Substitutions in a minibinder directed at RuvX

The target is the Holliday junction resolvase RuvX from Gammaproteobacteria, possibly a single domain of it: MNKAQVVICFDYGTSKIGVCVGETVTGSANLLDVIDNDRFLADSLKIIFLEWRPDLCIVGEPESPSEDFKKGKKSFVNLIKTEFNLPIEYADETLSSQTVPKETSKHLLDSYSAKIIFEGWFNKK

The starting design is a 66-residue minibinder: QETQEEQERRMAERMERVLDAALEIIEADPGSERAKFAAYVLERFRAGRDEREEEEFLRRLRERAQ

Predicted complex (target, then binder):
């Protein structure tokens, strides 16, 4: 049985990664700044994981990803598992035609996708 | 339901952890590209807070920089 109380959801991208932190007791979600998928990725994750101390990470599973996407996502997932010792679950990215709220800041659009991933995962539990 | 005091305490604890993480990177190799990145993250973290949170963040940052 999963007892995670704080979950971080990622919308992985080859250039940028959307991030959302969710609290399972309330079902609430916070959009975090989108992080760059660059040579500082491990440092970005270190800061995020120390700030929020998640129990579990959720990574989206898109339909028909490219080979470069799959390779990069595998490396990203391995980084989380090996460097940060956090468990990973996958959630389907049925990226619906949901409308992003107009008040969502442009720089947070990818993190809104991560929030959708959290909501899908949370509602299936 | 969390009170306002409980919310402020949780925020302060998170701010302390962000500061600790960034300073650890900076202190490991000052002047490096990783240290510059960590300093940039601290500035983004500060800039994204409301006025009250920003004042508390700056206070803790000054305390730890001494």

The site on the target comprises Asp43, Ser44, Lys46, Ile47, Leu50, Glu51, Trp52 and His107 in helices, Glu23 in a strand, and Asp33, Arg39, Phe40 and Arg53 in loops. All structures and binding effects described here are computed, and none has been measured. Each step makes one substitution in the reference, the best design so far. The first reference is the starting design, which cannot be placed reliably on the target.

1. In this binder, Arg44→Ser in helix 2 is predicted to reduce binding. Neither version settles into a dependable pose, so contacts cannot explain the difference. Arginine stays.

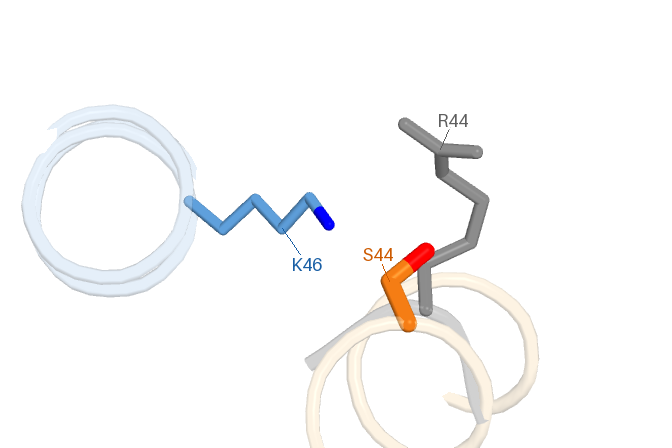
Arg44→Ser near target Lys46, with the old binder laid onto the new pose, the old side chain in gray, the new one in orange and the target in blue. In every panel, a dashed line is a polar contact in that particular model; a bond that most other predictions lack is treated as absent in the text.

2. Introducing Ser32→Gly into a binder loop greatly raises its predicted affinity for the target. A credible pose now emerges, although the glycine makes no lasting contact with the target. The effect is presumably indirect: glycine allows backbone angles that may help the loop position helix 2. This variant becomes the reference.

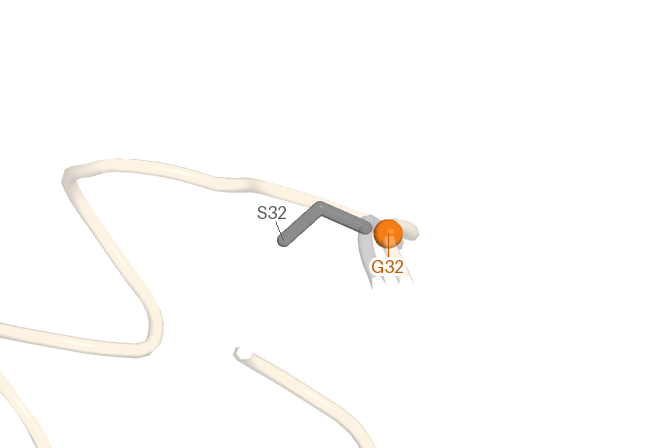
Ser32→Gly, with no target residue near enough to be drawn.

3. As a result of Val18→Ile in helix 1, predicted affinity decreases sharply. Valine rests against target Glu51, whereas with isoleucine no reliable pose is found. The space may be too tight for an extra methylene group, and valine is retained.

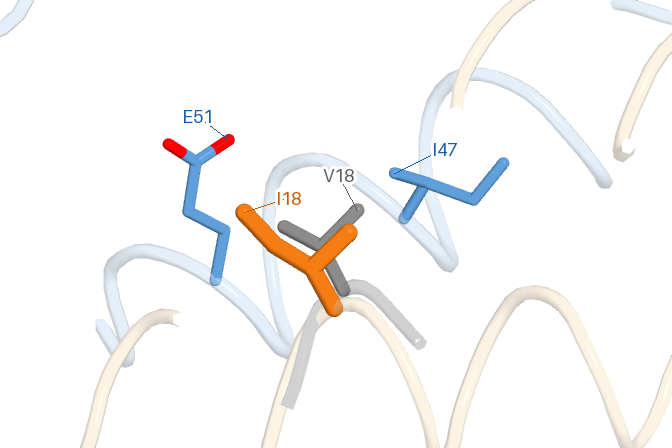
Val18→Ile with target Ile47 and Glu51.

4. If the binder takes on Glu24→Ala in helix 1, its predicted engagement with the target is severely impaired. Glutamate lies along target Lys46 and forms a salt bridge with it. Alanine has neither the reach nor the charge, which may be why the pose becomes uncertain. Glutamate stays.

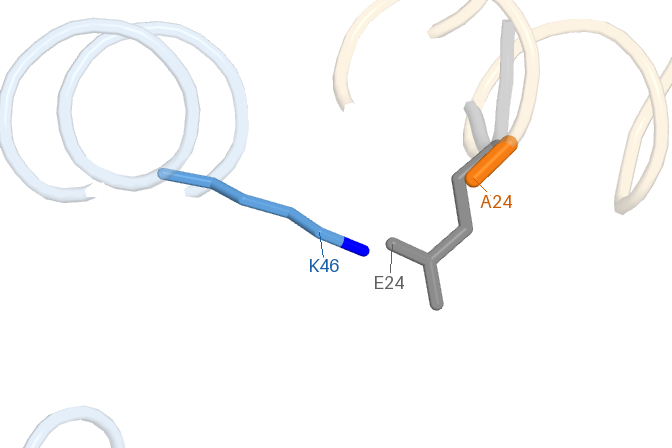
Glu24→Ala near target Lys46, with the variant laid onto the earlier design's pose.

5. Phe37→His in helix 2 appears, in the model, to improve binding. Phenylalanine touches target Phe40, Asp43 and Ser44. Histidine gives up the Asp43 contact but stays against Phe40 and hydrogen-bonds to Ser44, while binder Arg10 gains a salt bridge to target Glu23. A smaller, polar ring plausibly suits this partly polar patch, and the variant becomes the reference.

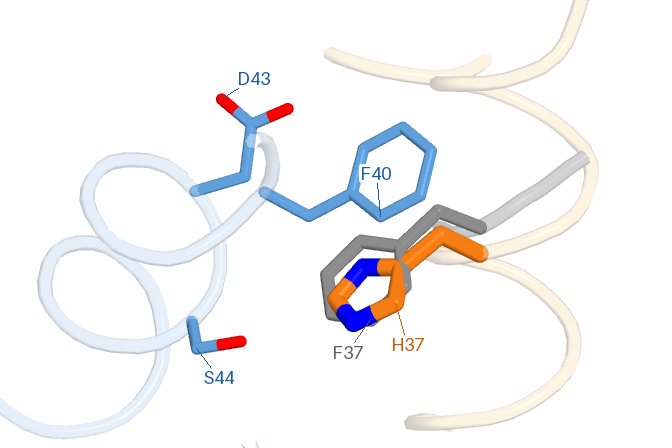
Phe37→His with target Phe40, Asp43 and Ser44.

6. The model suggests that His37→Tyr leaves affinity far lower than before. Tyrosine preserves the contact with target Phe40 and a hydrogen bond to Ser44, and also touches Asp43, so the hydrogen bond alone is not enough. Both larger rings reach Asp43 and fare worse than histidine, which hints at crowding. Histidine is kept.

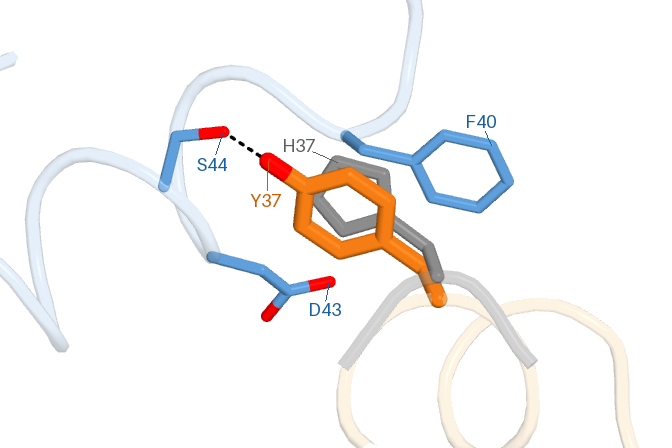
His37→Tyr with target Phe40, Asp43 and Ser44.

7. In this binder, Arg44→Tyr is predicted to reduce binding greatly. In the reference, arginine forms a salt bridge with target Asp33, while tyrosine finds no stable partner. Losing the charge pair is the likely cost, and arginine remains.

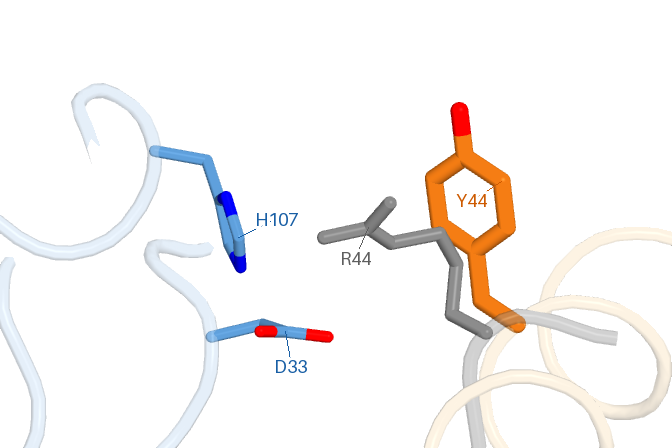
Arg44→Tyr with target Asp33 and His107.

8. Introducing Arg34→Lys into helix 2 markedly lowers the binder's predicted affinity. Both residues lie against target Phe40 and form a salt bridge with Asp43, against which lysine also packs, so the contacts do not account for the loss. Arginine's flat guanidinium group may fit better between a ring and a carboxylate. The reference is unchanged.

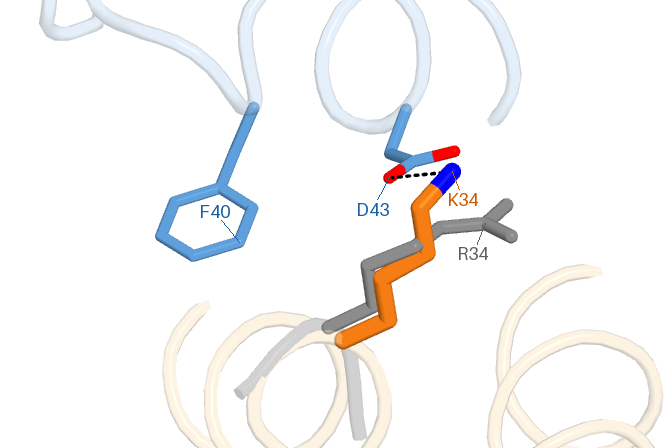
Arg34→Lys with target Phe40 and Asp43.

9. As a result of Phe45→His in helix 2, predicted affinity roughly holds. Phenylalanine only grazes target Glu51, whereas histidine hydrogen-bonds to it. However, binder Arg14 loses its salt bridge to the same glutamate, so gain and loss may cancel. The substitution is not carried forward.

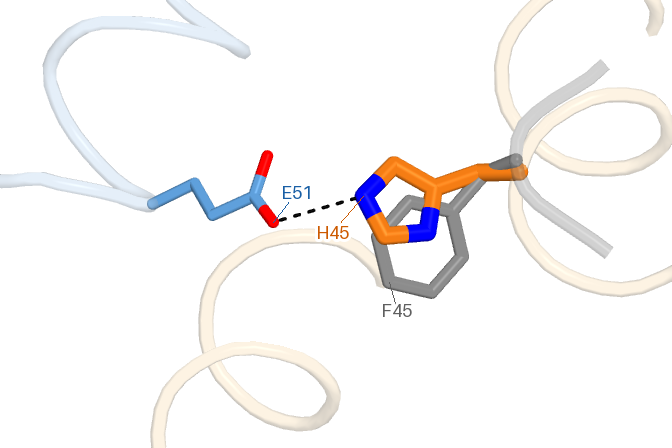
Phe45→His with target Glu51.

10. If the binder takes on Glu33→Val in helix 2, its engagement with the target is expected to be strongly impaired. Either side chain rests against target Phe40, leaving the result unexplained by contacts. Valine's branching may disturb the beginning of the helix, where glutamate is generally favorable. Glutamate is retained.

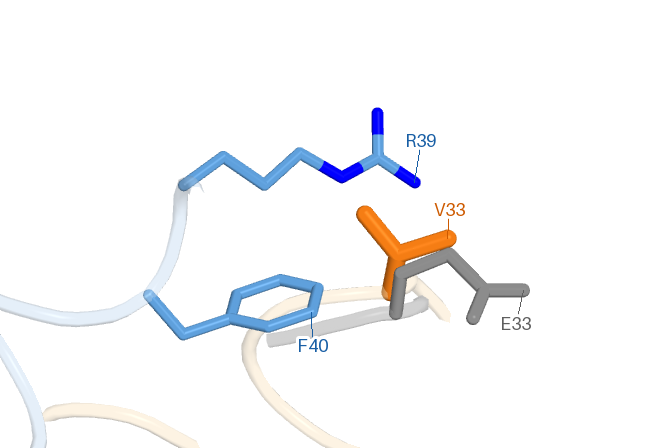
Glu33→Val with target Arg39 and Phe40.

11. Arg17→Thr in helix 1 appears to impair modelled binding severely. Arginine hydrogen-bonds to the backbone of target Leu50 and Glu51 and lies against both, as well as against Arg53 despite their like charges. Threonine is probably too short to replace these interactions, and the pose is no longer dependable. Arginine stays.

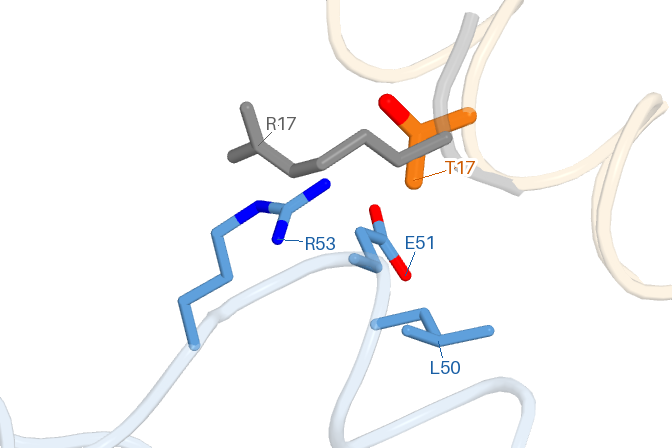
Arg17→Thr with target Leu50, Glu51 and Arg53.

12. The model suggests that Phe45→Tyr leaves affinity higher than before. Tyrosine, like phenylalanine, merely brushes target Glu51, and binder Arg14 loses its salt bridge to that residue, as it does with histidine. The contacts offer no reason for the gain, though they suggest that this bridge is dispensable. The variant becomes the reference.

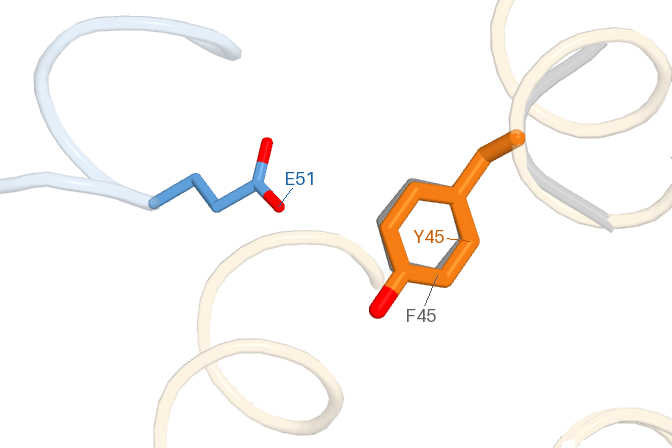
Phe45→Tyr with target Glu51.

13. In this binder, Ile25→Arg in helix 1 is predicted to reduce binding drastically. Isoleucine sits against target Asp43 and Ile47. Arginine could in principle pair with the aspartate, yet no convincing pose results, suggesting that compact hydrophobic packing matters more here. Isoleucine is kept.

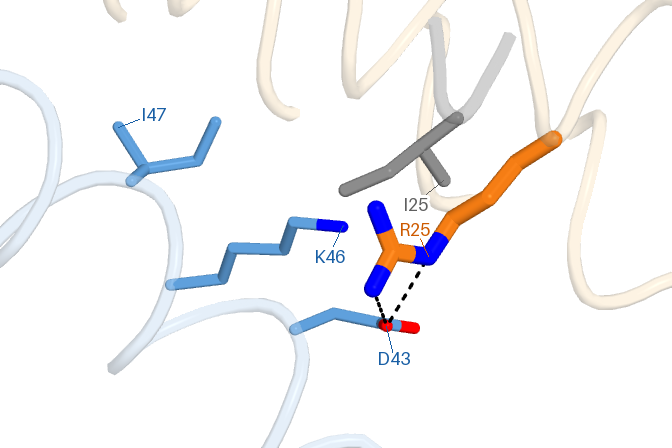
Ile25→Arg with target Asp43, Lys46 and Ile47.

14. Introducing Arg17→Phe into the binder steeply lowers its predicted affinity. The ring still meets target Leu50 and Arg53 and removes the like-charge pairing, but the Glu51 contact and the backbone hydrogen bonds are lost. Together with the threonine result, this implies a need for a long hydrogen-bond donor. Arginine remains.

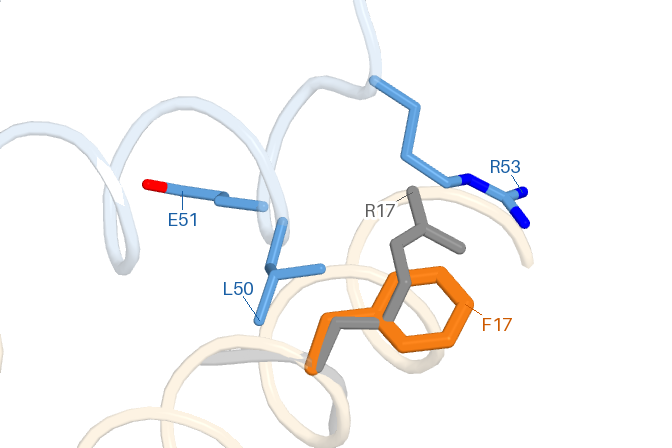
Arg17→Phe with target Leu50, Glu51 and Arg53.

15. As a result of Arg14→Phe in helix 1, predicted affinity decreases greatly. Even without its salt bridge, arginine lies against target Glu51 and Trp52. With phenylalanine the binder cannot be placed reliably, perhaps because a rigid, nonpolar ring fits poorly beside the glutamate. The reference is unchanged.

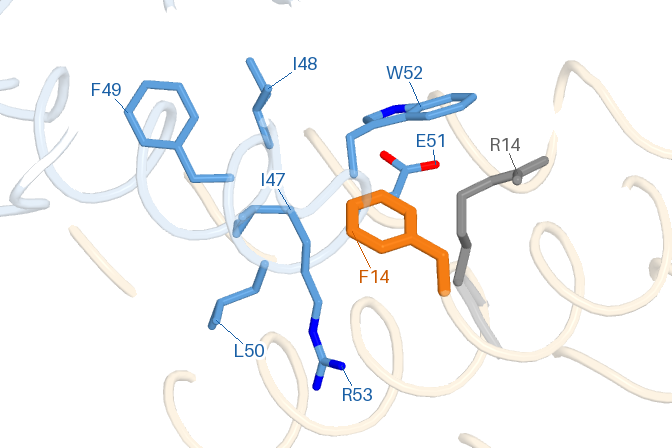
Arg14→Phe with target residues Ile47 through Arg53, the variant laid onto the earlier design's pose.

16. If the binder takes on Arg44→Trp, its predicted engagement with the target is impaired. The salt bridge to target Asp33 gives way to a glancing contact. Serine, tyrosine and tryptophan all fare worse than arginine, consistent with a preference for positive charge, although the serine comparison lacks a reliable pose. Arginine is retained.

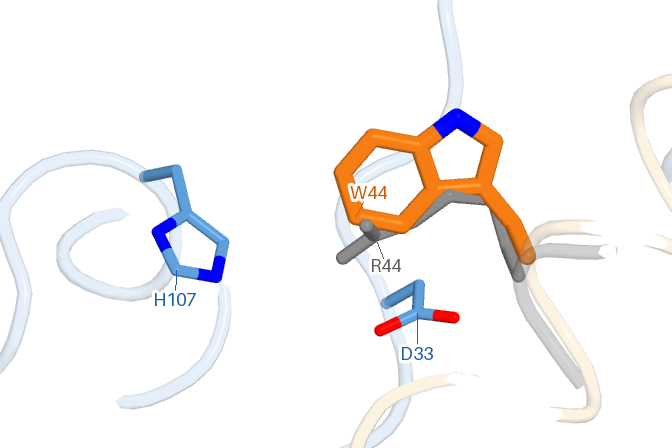
Arg44→Trp with target Asp33 and His107.

The best design overall is that of step 12, carrying Ser32→Gly, Phe37→His and Phe45→Tyr. It is predicted to bind far better than the starting design, and its interface is modelled with confidence.

Its sequence is: QETQEEQERRMAERMERVLDAALEIIEADPGGERAKHAAYVLERYRAGRDEREEEEFLRRLRERAQ

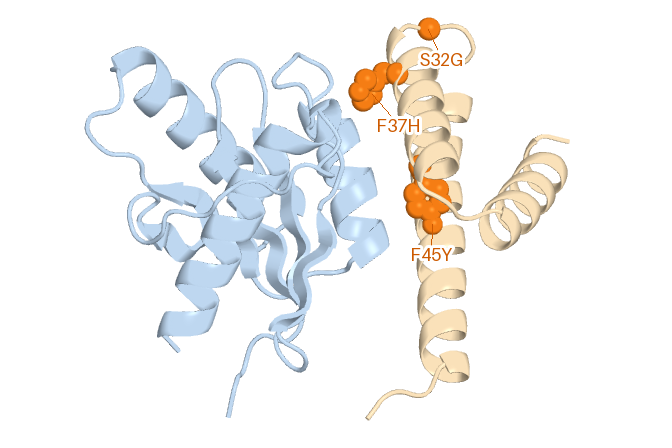
The final complex, with the target in pale blue, the binder in pale orange and the side chains that differ from the start as orange spheres.

The predictions favor a compact hydrophobic center surrounded by specific polar partners. Binder Ala21, Ile25 and Val41 cover target Ile47, with Ala21 also meeting Leu50, while binder Val18 fits against target Glu51. Around them, the favored pairs are binder Glu24 with target Lys46, and binder Arg10, Arg34 and Arg44 with target Glu23, Asp43 and Asp33, respectively. The roles of Arg10, Ala21 and Val41 rest on the modelled structure alone.

Target Leu50 to Arg53 is best served by binder Arg14 and Arg17, the latter donating hydrogen bonds to the backbone. Target Phe40 is met by binder Glu33, Arg34 and His37, whose small polar ring also reaches target Ser44. Glycine at binder position 32 and tyrosine at 45 are favored despite little or no direct contact.

In the binder, the predictions argue against aromatic replacements for Arg14, Arg17 and Arg44, larger rings at 37, arginine at 25, and shortening Arg17, Glu24 or Arg44. Even Val18→Ile, Arg34→Lys and Glu33→Val carry large predicted costs, so neither similar chemistry nor a preserved contact makes a substitution safe at this site.